# Fitting a minibinder to a site of mixed charge

How can a small helical protein cover hydrophobic side chains while satisfying the charged and polar groups between them? This site posed that problem, with leucine, valine and tyrosines lying among arginines and a lysine on its strands, bordered by loops and a helical stretch. The target was a tRNA uridine(34) hydroxylase N-terminal domain-containing protein from Mesangiospermae, possibly just one domain of it.

Target sequence: MAASESPTEGGDGAGVLLYYKYAPVPDIPSLVHFYESNCRSLALLGRVRIAPDGVNVTVGGSMPSLEKHIAAVKSMSLFEGTDFKLASCDHPSDDKIAKECGFTSLSIRVVKVLHWRYKMRNSISLY

Starting minibinder, 70 residues: GQRELIEAALAVFEEMLREYSENSGVKISSEEIREAVRRFERALKRLSKDWGPEAIGHFRDNFFESVIEQ

Folding the sequences together gives this model.
């Protein structure tokens, strides 16, 4: 008898998921549609940024929803090898920590470049 | 180590807010900047225990955008 169980103690808690992938994105509109559909259906909030050179995602929500999101993303070859950084925000008495850890709305944006150094030059230095 | 990465990210985040306030026509008070930095610090310390500089940078940029869109 297999004893592998879901590690679901406190499994309804909130979390934050961060991942990014530098790879050519051949069909940006389809990926935007995927993120809009998937994140809204899972009630995920945060920021998704999509560029021709990659994707950058930070979203928060319930741990089961984040795990479903990861599974959907892993089904796409674009994200092969992606390091998904999933962190629980569950403090036993404070549901507000997920909101404080990130985000009160969902924002999906197409940007020119993903590389964080270029982003600093383009978005912070007066543009 | 990790503490130095967090401290660097906080310093950059604060400078990003000050530059935005000076340059965008949207004034952010010193109190608002300190509160946003405090929120970011709390989130970073909770979430980033095994993040490298690149992950921290992406998180910082997304957090910054969430602040200025409020």
């Amino acid at each position: 008898m297999a004893a592998s169980e879901s590690p679901t103690e406190g499994g309804d808690g909130a979390g934050v998921l961060l991942y990014y992938k530098y790879a050519p994105v051949p069909d940006i509109p389809s990926l935007v549609h995927f993120y809009e559909s998937n994140c809204r259906s899972l009630a995920l909030l945060g920021r998704v940024r999509i560029a021709p050179d990659g994707v950058n995602v930070t979203v928060g929500g319930s741990m089961p929803s984040l795990e479903k999101h990861i599974a959907a993303v892993k089904s796409m070859s674009l994200f092969e090898g992606t390091d998904f950084k999933l962190a629980s925000c569950d403090h036993p008495s404070d549901d507000k920590i997920a909101k404080e850890c990130g985000f009160t709305s969902l924002s999906i944006r197409v940007v020119k470049v993903l590389h964080w150094r270029y982003k600093m030059r383009n978005s912070i230095s007066l543009y | 180590g990790q503490r130095e990465l967090i401290e660097a990210a906080l310093a950059v985040f604060e400078e990003m807010l000050r530059e935005y306030s000076e340059n965008s026509g949207v004034k952010i008070s010193s109190e608002e900047i300190r509160e946003a930095v405090r929120r970011f610090e709390r989130a970073l310390k909770r979430l980033s225990k095994d993040w490298g500089p690149e992950a921290i940078g992406h998180f910082r940029d997304n957090f910054f955008e969430s602040v200025i869109e409020q």

All structures and binding outcomes here were predicted by computer, not measured. Each candidate carried one or more swaps made in the parent sequence, meaning the best design up to that point. Residues belong to the binder unless identified as the target's.

## Helix 3 and the target's strands

The first candidate, p.Ala55Asp, replaced a helix 3 alanine that rested against target Lys85. Relative to the parent sequence, predicted binding improved, and the swap was kept. Asp55 formed a salt bridge with that lysine, hydrogen-bonded to target Tyr20 and touched target Leu18. A short carboxylate probably suited polar partners that a methyl group could not satisfy.

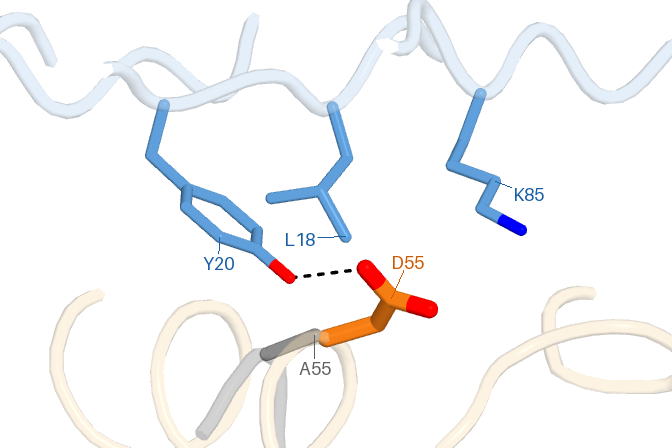
The p.Ala55Asp swap, with the old side chain in gray, the new one in orange, and target Leu18, Tyr20 and Lys85 in blue. These views use one predicted model apiece and draw its polar contacts as dashes; some don't hold up in repeat predictions, and the text doesn't count them.

Next came p.Ala8Val/p.Arg46Leu/p.Asp61Ala/p.Glu65Tyr. Ala8 had no lasting contact, Arg46 met target Ser93 and Ile97, Asp61 grazed target Trp116, and Glu65 paired with target Arg47 and Arg49. With these swaps applied, modeled binding was enhanced, and all four were carried forward. Val8 reached target Tyr127, Tyr65 lay against both arginines, and Leu46 and Ala61 made only glancing contacts. Aromatic rings pack well on arginine, which may have helped, but no swap could be credited alone.

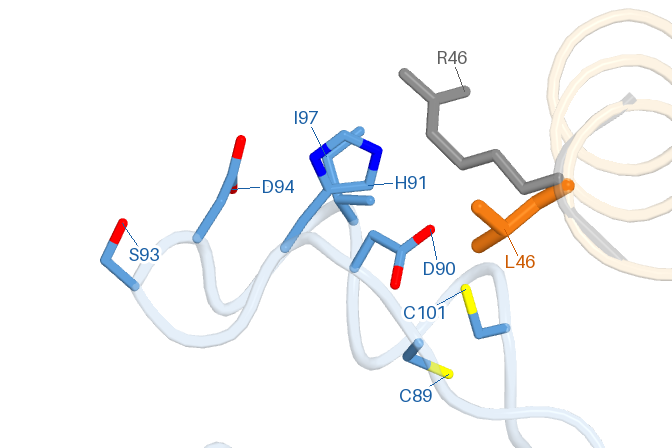
The p.Arg46Leu swap near target Cys89, Ser93 and Ile97.

## The flanking helices and the target's loops

In helix 1, p.Glu19Ile removed a glutamate that hydrogen-bonded to target Tyr118 and leaned on target Arg121. Predicted affinity stayed about level, and the parent sequence was retained. Ile19 found no regular partner, suggesting that the glutamate's contacts added little.

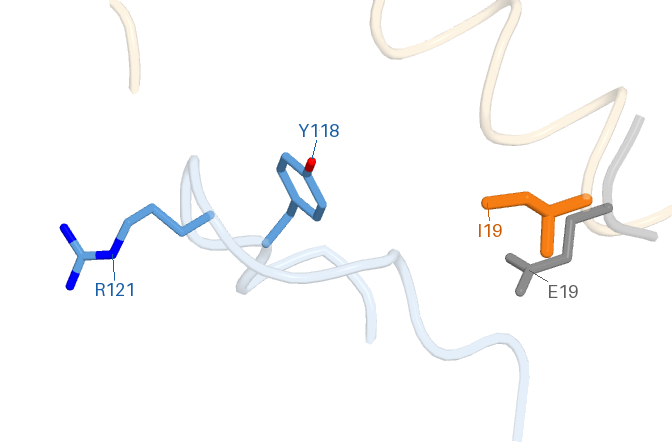
The p.Glu19Ile swap beside target Tyr118 and Arg121.

The candidate p.Glu19His/p.Gly57Arg/p.Glu69Gln/p.Gln70Ser changed the same glutamate along with Gly57, which brushed target Trp116, and the binder's tail. There, Glu69 formed salt bridges with target Arg47, Arg49 and Arg109, while Gln70 was unengaged. This binder was predicted to perform like the parent sequence and was set aside. His19 touched target Tyr118, Arg57 grazed target Tyr127, Gln69 hydrogen-bonded to target Arg49, and Ser70 stayed free. The tail's salt bridges seemed dispensable, unless other changes compensated.

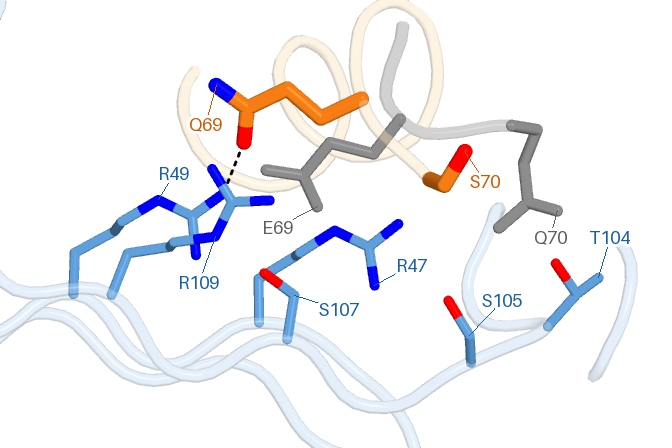
The p.Glu69Gln/p.Gln70Ser swaps near target Arg47, Arg49, Ser107 and Arg109.

In helix 2, p.Leu46His replaced a leucine that only just reached target Cys89. When it was modeled, the complex was essentially unaffected, so leucine stayed. His46 skimmed target Cys89, Asp94 and Ile97, probably too lightly to matter.

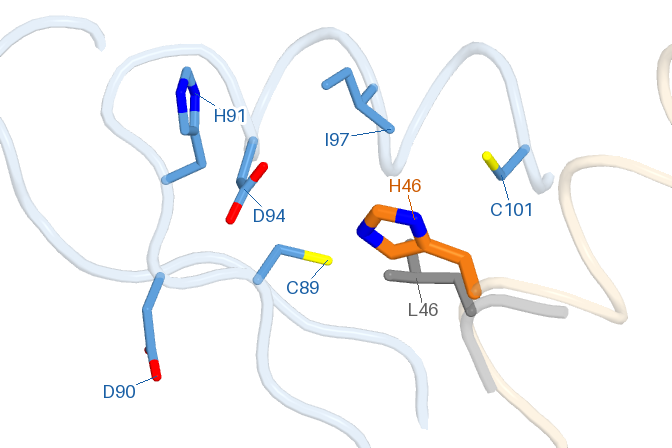
The p.Leu46His swap near target Cys89, Asp94 and Ile97.

The swap p.Val12Trp enlarged a helix 1 residue nestled against target Tyr118, Met120 and Tyr127. With this change, the binder was expected to bind about equally well, and valine was retained. Trp12 lay against target Arg121 and Asn122 instead, apparently trading one patch for another of similar worth.

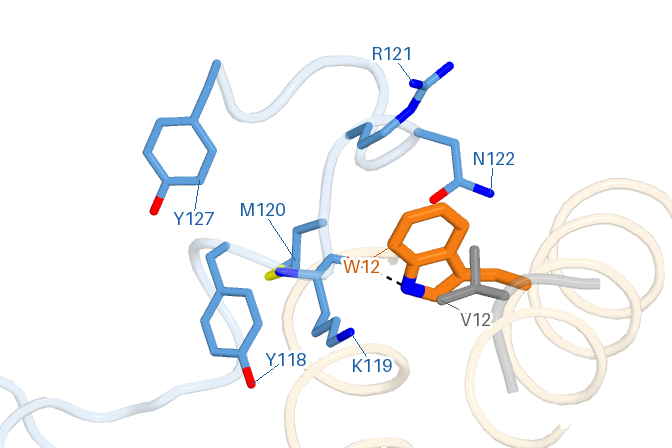
The p.Val12Trp swap among target Tyr118, Met120, Arg121, Asn122 and Tyr127.

## The strand surface and its rim

The next candidate was p.Ala43Ile/p.Asp55Glu/p.Asn62Tyr/p.Tyr65Asp. Ala43 was unengaged, Asp55 held target Tyr20 and Lys85, Asn62 hydrogen-bonded to target Thr58 and the backbone of target Arg47, and Tyr65 covered target Arg47 and Arg49. Relative to the parent sequence, predicted binding deteriorated sharply, and the set was discarded.

The binder shifted, with Ile43 meeting target Glu100 and Cys101 and Asp65 pairing with target Arg49. Glu55 lacked the former salt bridge and approached the like-charged target Asp83. Tyr62 reached target Cys101 and Phe103 but gave up the asparagine's hydrogen bonds. Repulsion, added bulk and the loss of the ring at position 65 were all plausible causes.

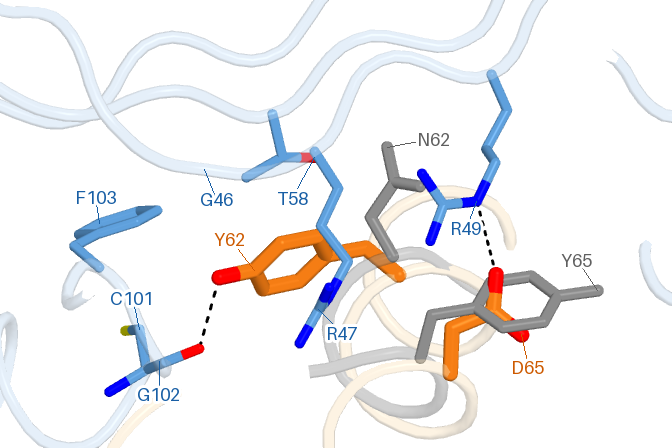
The p.Asn62Tyr/p.Tyr65Asp swaps with target Arg47, Arg49, Thr58, Cys101 and Phe103.

The swap p.Arg42Lys altered an arginine that paired with target Glu100, touched target Ile97 and sat near the positive target Lys96. Computed affinity was roughly maintained, and arginine stayed. Lys42 scarcely reached target Glu100, so the salt bridge was perhaps worth little, or had been offset by the nearby repulsion.

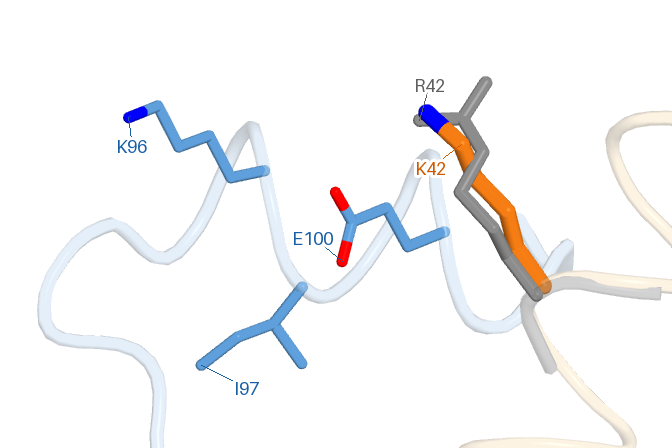
The p.Arg42Lys swap beside target Lys96, Ile97 and Glu100.

Another salt bridge, to target Arg121, belonged to the glutamate replaced in p.Glu22Phe. The resulting binder performed like the parent sequence in the prediction and was not adopted. Phe22 made no persistent contact. Water competes for exposed charges, which may explain why the lost pair mattered so little.

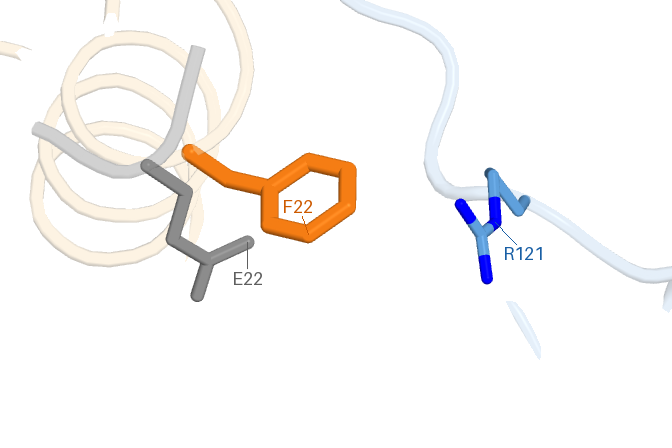
The p.Glu22Phe swap with target Arg121.

The candidate p.Glu22Asp/p.Arg42Asn/p.Leu46Phe/p.Arg60Glu changed both of those salt-bridging residues, the lightly engaged Leu46, and Arg60, which hydrogen-bonded to the backbone of target Trp116. When it was modeled, the complex was destabilized, and the swaps were dropped. Asn42 hydrogen-bonded to target Glu100 and Phe46 met target Ile97, but Asp22 and Glu60 had no steady partners. A carboxylate cannot donate arginine's hydrogen bond, making position 60 a suspect, though it was never changed alone.

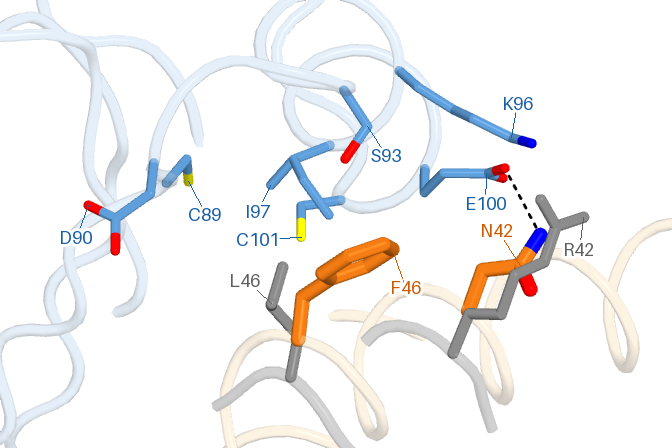
The p.Arg42Asn/p.Leu46Phe swaps near target Cys89, Ile97 and Glu100.

## The arginine cluster and neighboring surfaces

The swap p.Glu69Asp shortened the tail residue that paired with target Arg47, Arg49 and Arg109 and hydrogen-bonded to target Ser107. With this change, the binder was predicted to bind better, and it became the parent sequence. Asp69 itself only grazed target Arg47 and Arg109, but Gln70 gained backbone hydrogen bonds with target Arg49, Ser107 and Arg109. The shorter side chain probably let the chain's end settle against the target, so that the benefit arose next door to the swap.

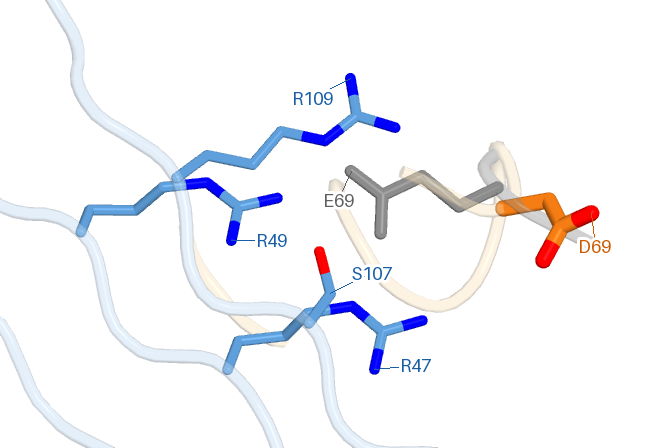
The p.Glu69Asp swap with target Arg47, Arg49, Ser107 and Arg109.

In helix 3, p.Phe59Leu replaced a ring seated on target Leu18 and Thr58. Predicted binding deteriorated relative to the parent sequence, so phenylalanine stayed. Leu59 touched the same residues, while Asn62 lost its hydrogen bond to the backbone of target Arg47. The smaller side chain may have filled the space less well and altered how the helix sat.

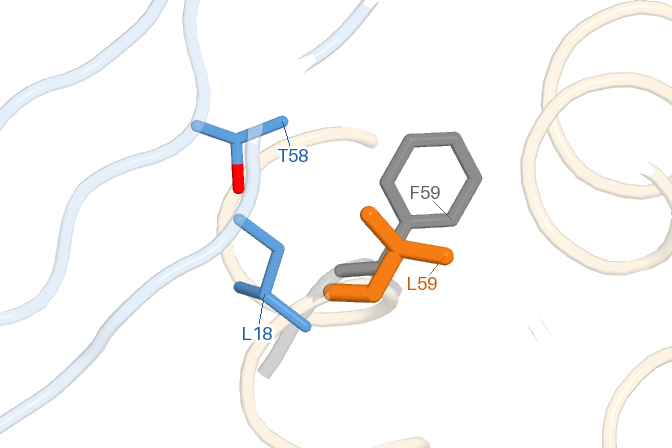
The p.Phe59Leu swap against target Leu18 and Thr58.

The swap p.Glu15Ser trimmed a helix 1 side chain lying along target Tyr118 and Met120. With it applied, computed binding was maintained, and the parent sequence stood. Ser15 had no lasting contact, again suggesting that individual helix 1 contacts counted for little.

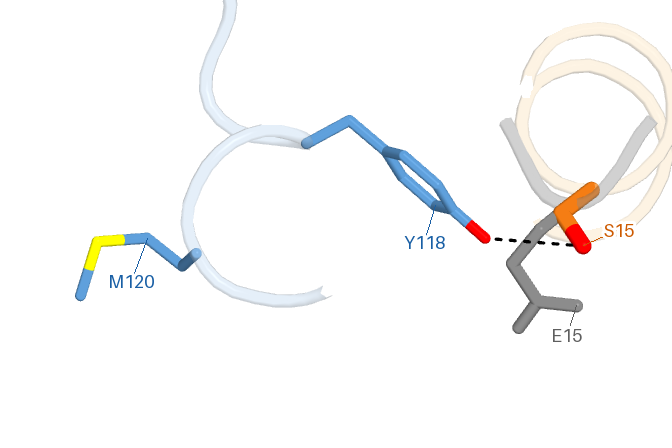
The p.Glu15Ser swap near target Tyr118 and Met120.

The candidate p.Asn62Asp put a charge on the residue that hydrogen-bonded to target Thr58 and the backbone of target Arg47. Predicted affinity remained about the same, and asparagine was retained. The binder shifted and shed some helix 1 contacts, while Asp62 formed a salt bridge with target Arg47 and hydrogen bonds with target Asn56, Thr58 and Tyr118. Gains and losses may have balanced.

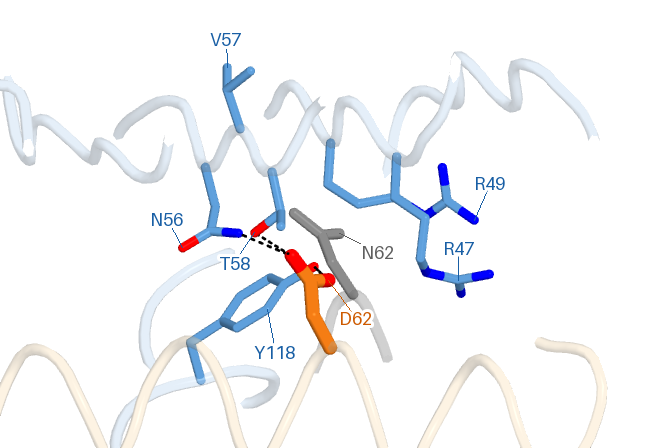
The p.Asn62Asp swap among target Arg47, Asn56, Thr58 and Tyr118.

At the chain's end, p.Gln70Leu replaced the residue that rested on target Arg109 and made the tail's backbone hydrogen bonds. This binder was predicted to match the parent sequence and was not carried forward. Leu70 preserved those contacts, consistent with bonds that did not need the glutamine side chain.

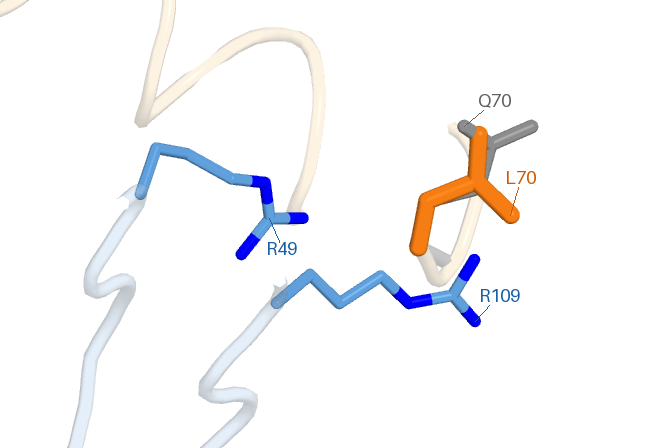
The p.Gln70Leu swap beside target Arg49 and Arg109.

## Helices 2 and 3 along the site

The candidate p.Leu46Arg/p.Tyr65Glu/p.Ile68Val/p.Asp69Glu restored three starting residues and shortened the unengaged Ile68. In the parent sequence, Leu46 now touched target Ile97, Tyr65 covered target Arg47 and Arg49, and Asp69 skimmed the arginine cluster. The modeled complex was strongly destabilized, and the set was rejected.

The binder shifted and Val68 stayed free, while Arg46 paired with target Asp94 and both glutamates paired with target arginines. These added salt bridges did not rescue it. Undoing the favorable swap at position 69 likely contributed, although the effects could not be separated.

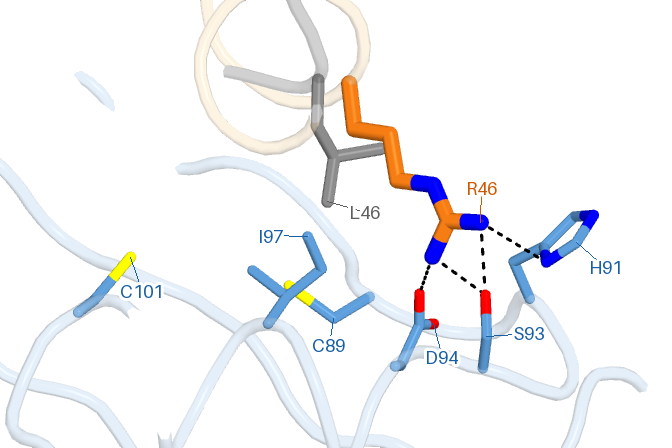
The p.Leu46Arg swap near target Ser93, Asp94 and Ile97.

Next was p.Leu47Lys/p.Phe59Tyr/p.Asn62Gln/p.Gln70Met. Leu47 had touched target Val16, Phe59 and Asn62 had met target Thr58, and Gln70 had secured the tail. With these swaps, the binder was expected to bind far worse, and none was kept.

In the shifted complex, Lys47 lay against the hydrophobic target Val16, Tyr59 left target Leu18 and hydrogen-bonded to the backbone of target Cys101, and Gln62 extended to target Asn56 and Phe103. Met70 kept backbone bonding only with target Arg49. A charge on a nonpolar patch and larger side chains in the center may have disturbed the fit together.

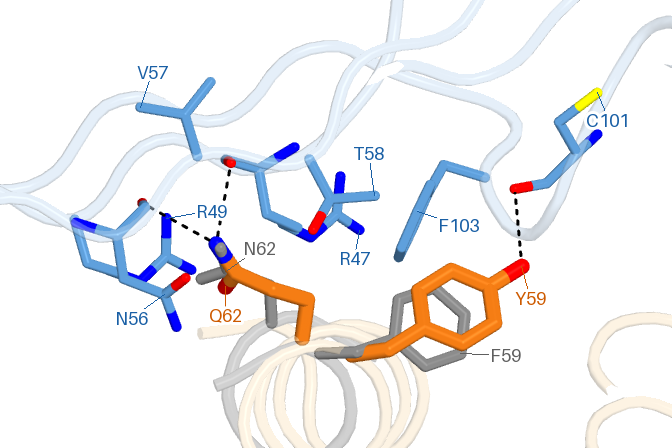
The p.Phe59Tyr/p.Asn62Gln swaps with target Arg47, Asn56, Thr58, Cys101 and Phe103.

The swap p.His58Ala removed a ring that touched target Tyr20 and Trp116 and hydrogen-bonded to target Tyr22 and Asn56. Relative to the parent sequence, predicted binding persisted nearly unchanged, and histidine stayed. Ala58 kept the contact with target Tyr20 and a backbone hydrogen bond with target Asn56. The contacts did not readily explain why so much could be lost so cheaply.

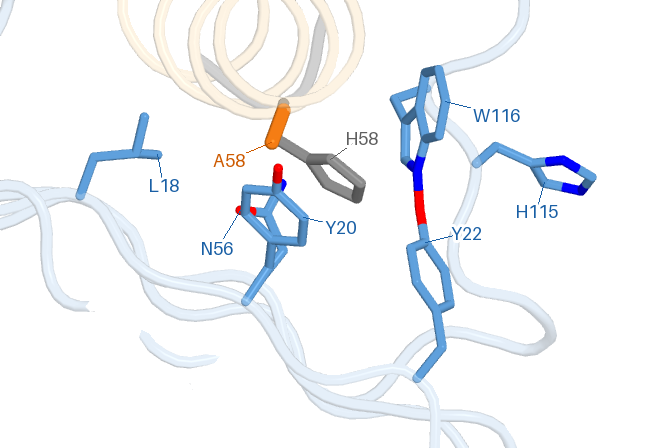
The p.His58Ala swap among target Tyr20, Tyr22, Asn56 and Trp116.

The candidate p.His58Met replaced the same hydrogen-bonding ring with a flexible, nonpolar chain. With it applied, modeled binding was maintained, and the parent sequence stood. Met58 touched the same target residues without side-chain hydrogen bonds. Together with the alanine result, this suggested that those bonds gave little net benefit.

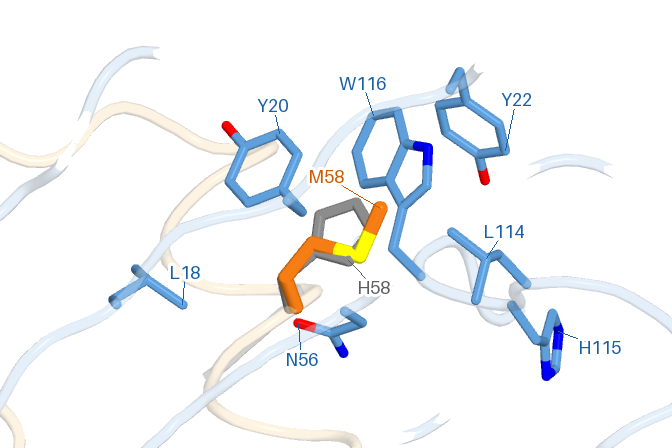
The p.His58Met swap among target Tyr20, Tyr22, Asn56 and Trp116.

## What the target wanted from a binder

The best design carried p.Ala8Val/p.Arg46Leu/p.Ala55Asp/p.Asp61Ala/p.Glu65Tyr/p.Glu69Asp. It was predicted to bind far better than the starting design, with a confidently modeled interface.

Final sequence: GQRELIEVALAVFEEMLREYSENSGVKISSEEIREAVRRFERALKLLSKDWGPEDIGHFRANFFYSVIDQ

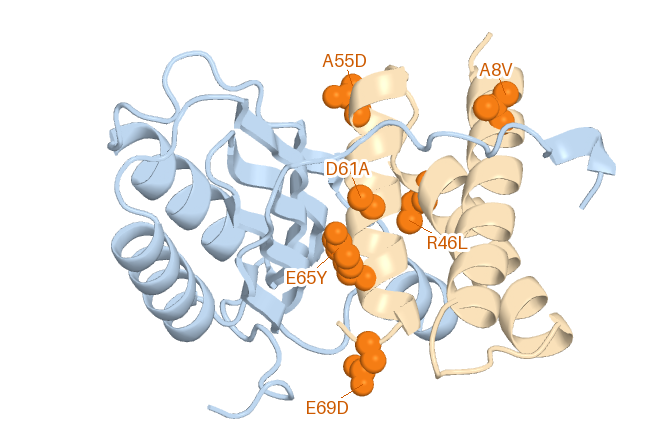
The whole final complex, with the target in pale blue, the binder in pale orange, and side chains that differ from the start as orange spheres.

The predictions favored an interface carried by helix 3 and the tail. They preferred a short acid at position 55 for target Tyr20 and Lys85, phenylalanine at 59 over target Leu18 and Thr58, and aspartate over glutamate at 69, apparently to allow backbone bonding at 70. Position 62 accepted a compact polar residue, either asparagine or aspartate. Tyr65 against the target's arginines and Leu47 against target Val16 looked worth keeping, though the evidence came only from grouped swaps. Positions 12, 15, 19, 22, 42, 46, 58 and 70 tolerated the single swaps tried.

The predictions argued against shrinking Phe59 to leucine and, less certainly, against larger residues at 55, 59 or 62, lysine at 47, and acids at 60 or 65. Despite the target's arginine cluster, they favored side chains of suitable length and shape over simply adding salt bridges.